# A minibinder for a Clavicipitaceae aminoglycoside phosphotransferase

The target is an aminoglycoside phosphotransferase from the fungal family Clavicipitaceae, possibly a single domain of the full protein.

Target sequence: MSAVSAGASWHSRESPDMNAKMIHRQIHTILTLADFEYLSEVALLSRISQFGNLASGITCTVNSSSFTYRVNNLDFKIAFSDNVYWVARVPHVPMDLSQDREHATLMLSEIAAMRTLECHTPIPAPKVFDFDVSWTNPFGFPYILMEFKED

Starting design, a helical minibinder of 66 residues: SDLPYILAVKVVKQSQEVLGEVNDEITYKIIDRLKKAGKTDLAEELLESVKSDPEIYERLKARVYS

In silico complex, binder last:
Amino acid sequence: MSAVSAGASWHSRESPDMNAKMIHRQIHTILTLADFEYLSEVALLSRISQFGNLASGITCTVNSSSFTYRVNNLDFKIAFSDNVYWVARVPHVPMDLSQDREHATLMLSEIAAMRTLECHTPIPAPKVFDFDVSWTNPFGFPYILMEFKED
Amino acid sequence: SDLPYILAVKVVKQSQEVLGEVNDEITYKIIDRLKKAGKTDLAEELLESVKSDPEIYERLKARVYS
């Protein structure tokens, strides 16, 4: 069961507060059903459209075997060939489809809050580059593309 | 950069698309801020996004062009 994480390189310290069986099922579901090639494509297109002076031939990869999990989401590292990194934040799969509207509301509220902090205070919040809160997008799950903070 | 304006429009559009919700007052305030920032194309995009609800569309259009 623990091997279901399939090459996960690390886990968040907040994990002990979560149901381990729930976490394994949610991770397995996302790793099995999500289209990580689509995610890399949308990240690349989003970056090209926002930062128009990129060298031609830049590529983007997402290693689905390397992620961090937290109480409410998984974070996947997005790597561009010019050594820039983003994060895709993906919420845990709801156990009941009636919760998908609640998750979308929470994600939109989180995105709005991050933008308010960015625009109105010096408090650092991760920059949001793109998102899709629908469950019908080609990735297969809601996601937020945001700034990767180096340690 | 235009990213903050683009994301603001996307938040409103995904609220409509995913949650089925249109908030007249918030949508108007964002349209107004876009126009004041010179982002007329984004303001028109947002106004046209509510065209499928004619009552809301006509109310917002009237406020925007009053």

The site combines a helical face of the target, which includes Arg101, Thr105, Leu108 and Arg115, with a short strand and its flanking loops, from Val128 to Ser134. The starting design lays its first helix across this surface.

All structures and outcomes described here come from a structural model and are plausible predictions, untested by experiment. Each step makes one mutation in the binder, starting from the best design so far, and is judged against that design.

1. Glutamate in place of Val18, in the first helix, is predicted to be deleterious. Both side chains rest against Val133 and Ser134 of the target loop, but glutamate finds no charged partner there. The likely cost is that of partly shielding a carboxylate from water where a nonpolar group sufficed. Valine stays.

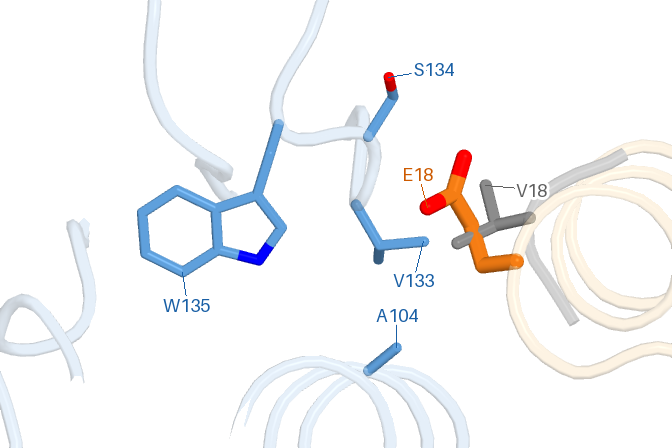
Glutamate (orange) in place of Val18 (gray), with target residues Ala104, Val133, Ser134 and Trp135 in blue. These views use one predicted model apiece and draw its polar contacts as dashes; a bond that most other predictions lack is treated as absent in the text.

2. With valine in place of Gln14, also in the first helix, the design is expected to be a much weaker binder. Glutamine lies along target Phe131, Asp132 and Val133, hydrogen bonding to Asp132 and to the backbone of Val133. Valine cannot be placed reliably in the model, so its contacts are uncertain, but its short hydrocarbon side chain has no means of replacing those bonds. The mutation is discarded.

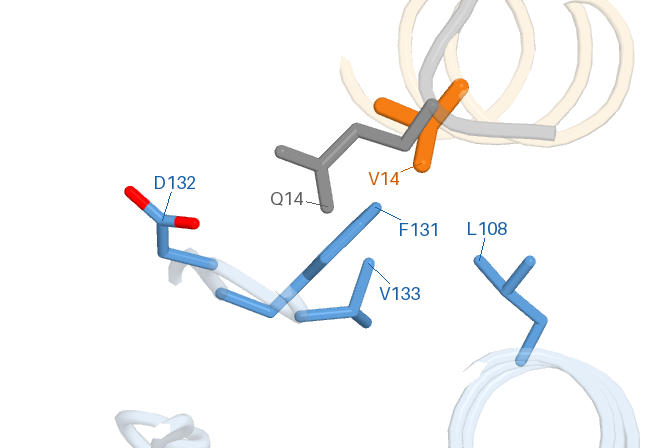
Valine in place of Gln14, with target Leu108, Phe131, Asp132 and Val133.

3. Glycine in place of Ala8, in the first helix, is predicted to be beneficial. Alanine only grazes target Arg115, and glycine makes no lasting contact, but binder Val11 now meets target Ile111. Although glycine usually destabilizes a helix, removing the methyl group may let this one settle differently against the target. Gly8 is carried forward.

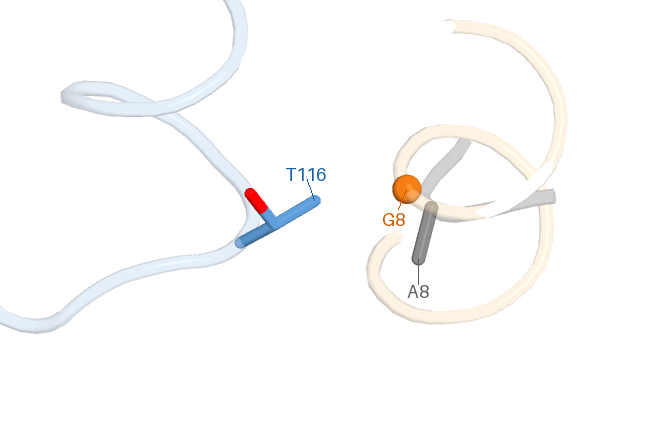
Glycine in place of Ala8, with target Thr116.

4. Alanine in place of Ser15 is expected to give a weaker binder. At this first-helix position, either residue makes only glancing contact with target Leu108. The contacts do not explain why losing the hydroxyl matters, and serine is retained.

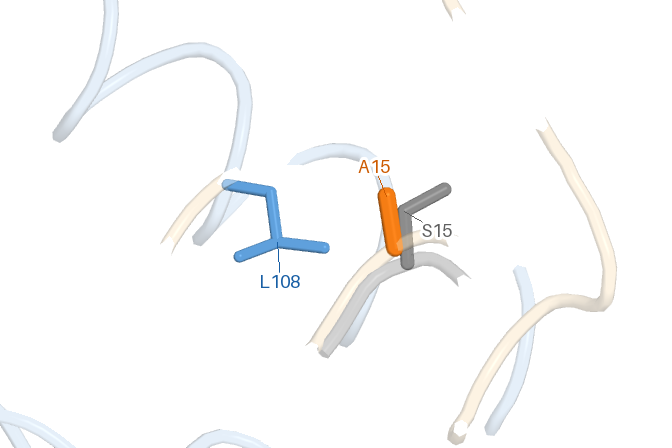
Alanine in place of Ser15, with target Leu108.

5. Arginine in place of Lys10, in the first helix, is predicted to be strongly deleterious. Lysine forms a salt bridge with target Asp130, hydrogen bonds to the backbone of Phe131 and leans against that residue. Arginine preserves all of this, so the contacts leave the penalty unexplained. Its broad guanidinium group may simply fit less well than a compact amine. Lysine stays.

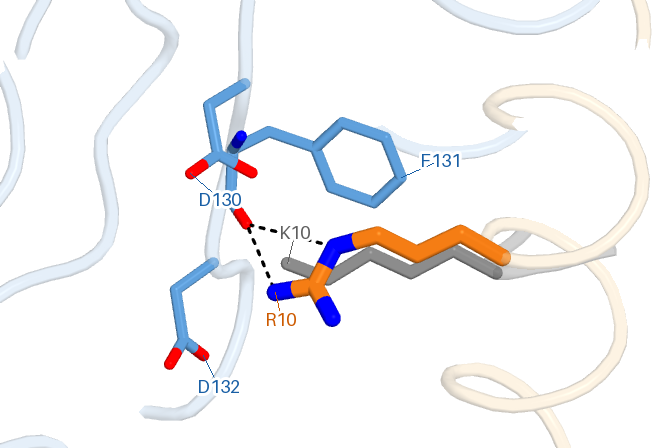
Arginine in place of Lys10, with target Asp130, Phe131 and Asp132.

6. With glutamate in place of Lys36, in the second helix, the design is expected to be a much stronger binder. Neither residue keeps in contact with the target. Elsewhere, binder Pro4 comes to rest on target Arg115 and binder Ile26 on target Ala112, while Val11 parts from target Ile111. The charge reversal presumably acts indirectly, perhaps through overall electrostatics or the arrangement of the binder's helices. Glu36 joins Gly8 in the best design so far.

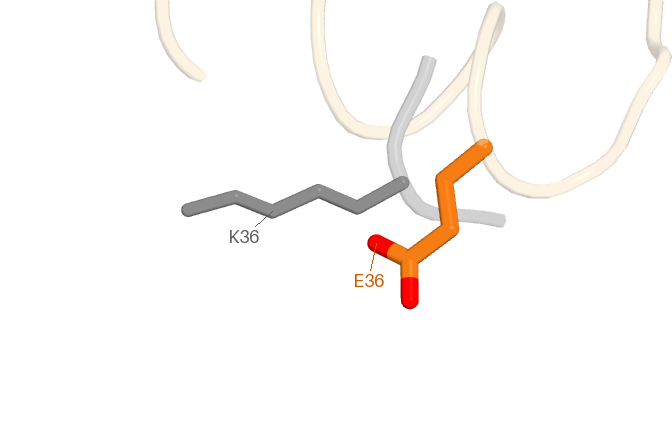
Glutamate in place of Lys36, with no target residue near enough to be shown.

7. Serine in place of Lys10 is predicted to be deleterious. Serine still touches target Phe131, but the hydrogen bond to its backbone and the salt bridge to Asp130 disappear. Binder Gln14 leaves target Asp132 and bonds to the Phe131 backbone instead, and Ile26 loses target Ala112. Lysine, which is retained, thus seems both to grip the strand and to keep the nearby glutamine in register.

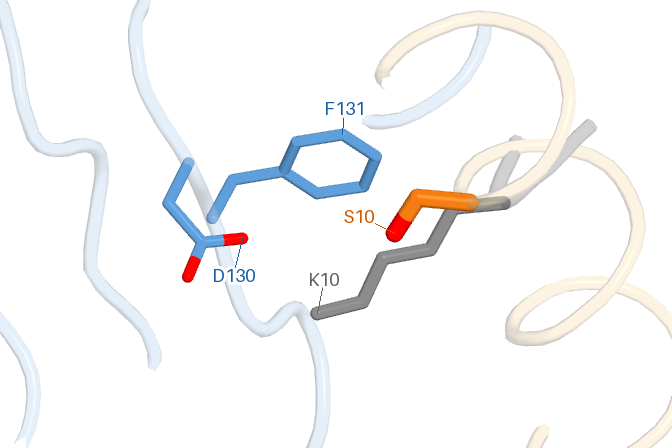
Serine in place of Lys10, with target Asp130 and Phe131.

8. Aspartate in place of Pro4, near the start of the first helix, is predicted to be neutral. Like proline, it lies against target Arg115, and it adds a salt bridge there. Binder Val11 gains target Leu108, while Ile26 loses target Ala112. These changes may cancel, or the ion pair may be worth little in competition with water. Proline stays.

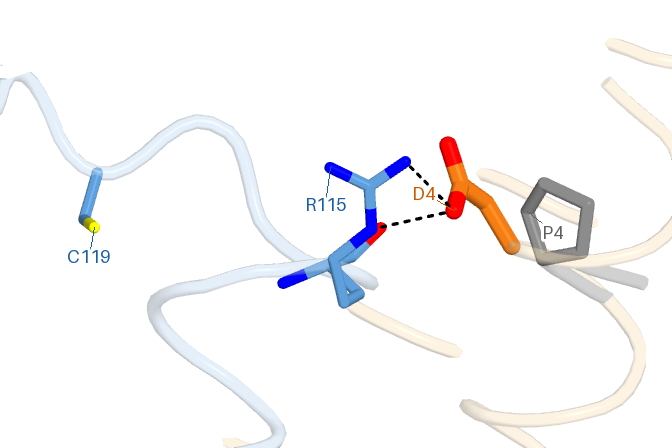
Aspartate in place of Pro4, with target Arg115 and Cys119.

9. Aspartate in place of Glu21, in the loop after the first helix, leaves predicted binding about the same. Glutamate forms a salt bridge with target Arg101, whereas aspartate, shorter by a methylene group, has no persistent partner. That bridge therefore appears to contribute little. The mutation is not adopted.

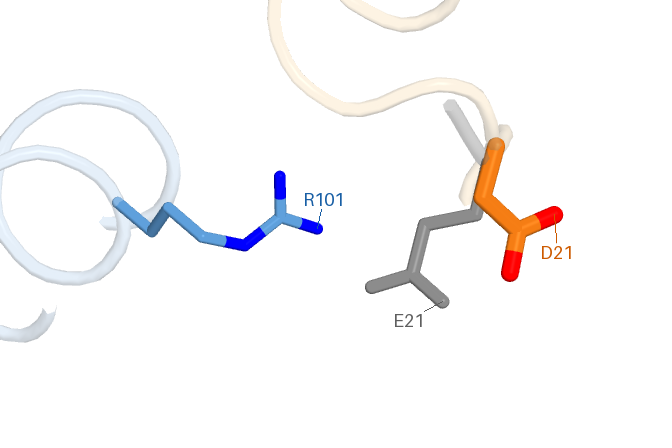
Aspartate in place of Glu21, with target Arg101.

10. For methionine in place of Leu7, in the first helix, the predicted effect is neutral. Leucine covers target Val128, Phe129 and Phe131, and the longer methionine also reaches Arg115 and Asp130. Binder Pro4 and Val11 gain target Cys119 and Ile111, respectively. The wider contact brings no clear advantage, possibly because ordering a flexible side chain has its own cost. Leucine is kept.

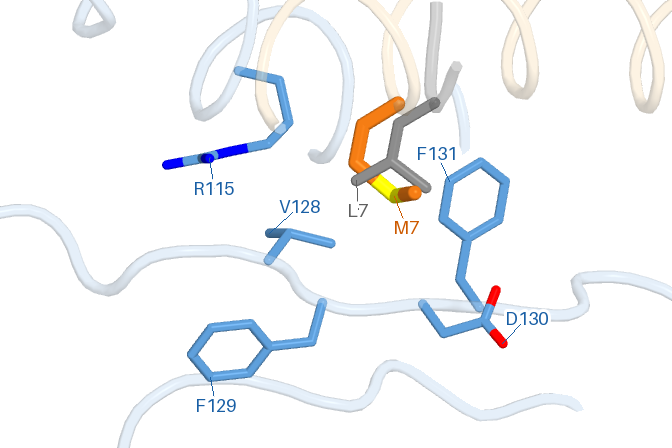
Methionine in place of Leu7, with target Arg115 and Val128 through Phe131.

11. Tyrosine in place of Leu19, at the end of the first helix, is expected to make a weaker binder. Leucine sits against target Arg101 and Thr105, and its backbone hydrogen bonds to Arg101. Tyrosine keeps both neighbors and adds Ala104, but loses the hydrogen bond. Binder Val11 also gains target Leu108, and Glu21 nestles against Arg101. The bulky ring may disturb the backbone bond at a cost that the extra packing cannot repay. Leucine stays.

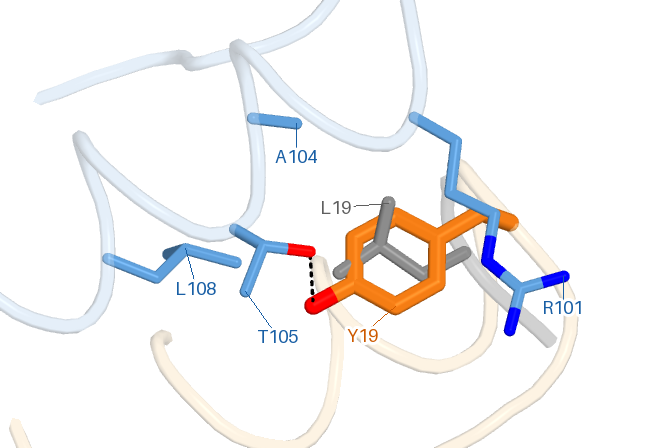
Tyrosine in place of Leu19, with target Arg101, Ala104, Thr105 and Leu108.

12. Glutamate in place of Pro54, in the fourth helix, is predicted to be neutral. Neither residue engages the target consistently. Binder Arg33 gains contact with target Thr116 as Pro4 loses target Arg115, an apparently even exchange. The best design so far is unchanged.

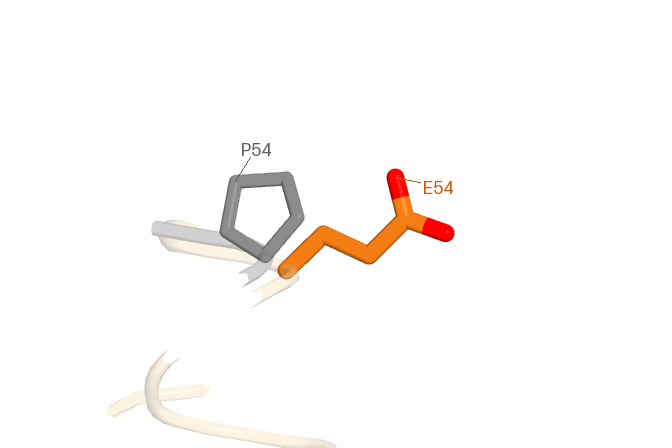
Glutamate in place of Pro54, with no target residue close enough to appear.

13. Lysine in place of Gln14 is predicted to be strongly deleterious. Lysine touches target Phe131 and forms a salt bridge with Asp132, but gives up glutamine's hydrogen bonds and all contact with Val133. Binder Pro4 and Ile26 lose target Arg115 and Ala112, while Val11 gains Leu108. Taken with the valine result, this suggests that the site needs the hydrogen-bonding geometry of the amide, which a complementary charge cannot replace. Glutamine is retained.

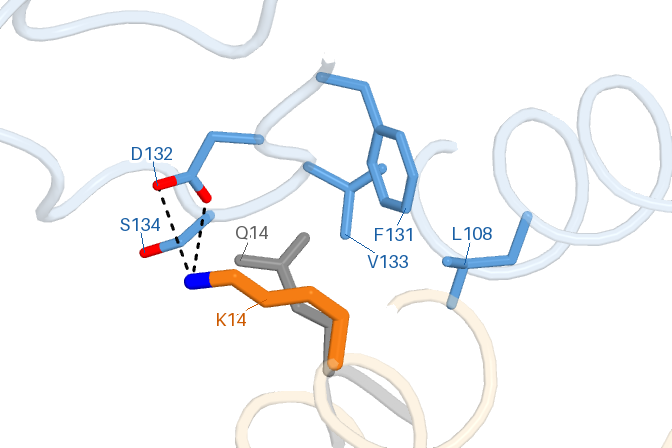
Lysine in place of Gln14, with target Leu108 and Phe131 through Ser134.

14. With glutamate in place of Lys10, a much weaker binder is expected. Contact with target Phe131 survives, but the salt bridge and backbone hydrogen bond do not. As with serine, binder Gln14 shifts from target Asp132 to the Phe131 backbone. Binder Leu7 also loses target Phe129, and Val11 gains Leu108. Repulsion from target Asp130 plausibly makes this mutation costlier than serine, and it is discarded.

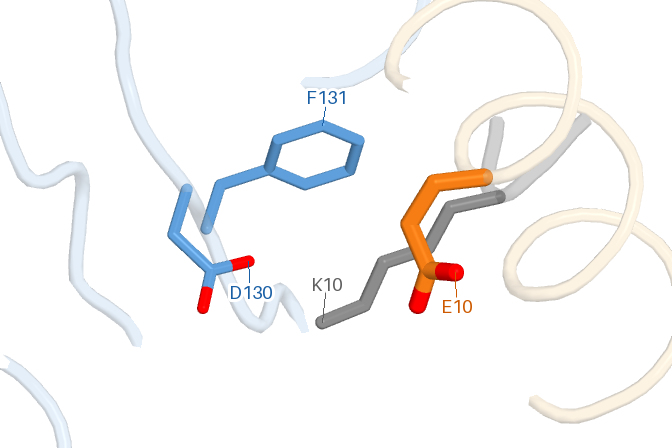
Glutamate in place of Lys10, with target Asp130 and Phe131.

15. Alanine in place of Val11, midway along the first helix, is predicted to be deleterious. Valine presses against target Phe131, whereas alanine only brushes Phe131 and Leu108. A methyl group is probably too small to fill this hydrophobic space, and valine stays.

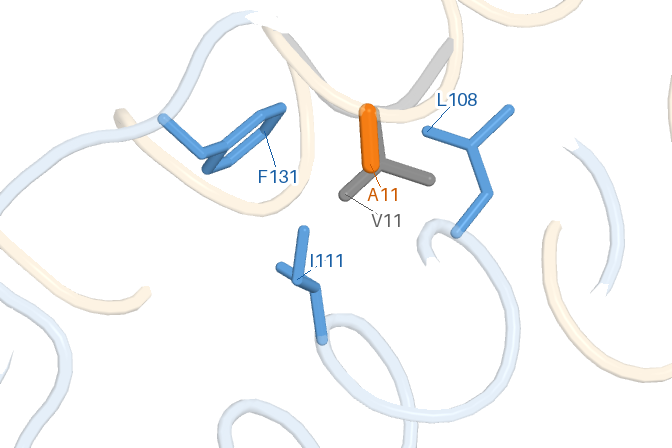
Alanine in place of Val11, with target Leu108, Ile111 and Phe131.

16. Glutamine in place of Pro4 is expected to give a binder of similar strength. Proline's packing against target Arg115 gives way to a hydrogen bond from the binder's backbone to that residue. As with aspartate, the position seems tolerant of different ways of meeting the arginine. Proline is kept.

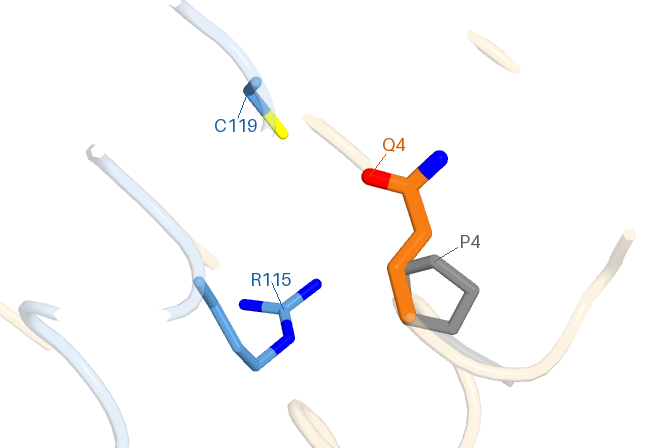
Glutamine in place of Pro4, with target Arg115 and Cys119.

The best design overall has glycine in place of Ala8 and glutamate in place of Lys36. It is expected to be a much stronger binder than the starting design, and its interface is modelled with confidence.

Final sequence: SDLPYILGVKVVKQSQEVLGEVNDEITYKIIDRLKEAGKTDLAEELLESVKSDPEIYERLKARVYS

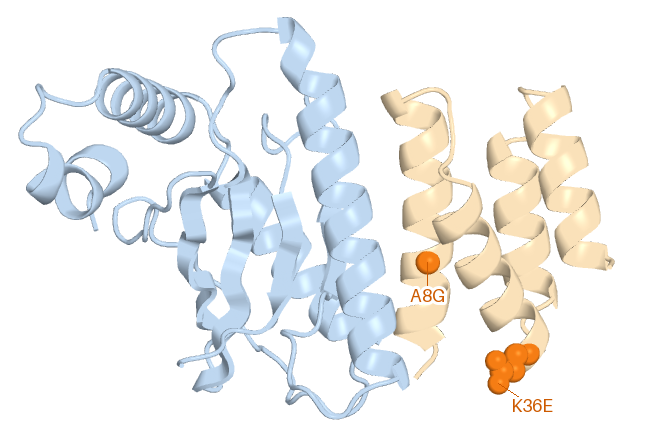
The whole final complex, with the target pale blue, the binder pale orange and the mutated positions, Gly8 and Glu36, as orange spheres.

The predictions favor a binder whose first helix makes precise polar contacts with the target's strand. Lys10 pairs with target Asp130 and the Phe131 backbone, and Gln14 with Asp132 and the Val133 backbone. Every replacement tried at these positions is predicted to weaken binding, even arginine for lysine. Around them, medium-sized nonpolar side chains are preferred: leucine or methionine at binder position 7, valine at 11 and 18, and leucine at 19. In the final model, binder Leu3 also meets target Gln50 and Phe129, Ile26 meets Ala112, and Arg33 hydrogen bonds to His120, though no step tests these binder positions.

Outside the steady contacts, the predictions favor glycine at binder position 8, serine at 15 and especially glutamate at 36, while positions 4, 21 and 54 tolerate the mutations tried. They argue against shrinking position 11, putting an acid at 10 or 18, enlarging 19 to tyrosine, or trading the hydrogen bonds of Gln14 for a salt bridge.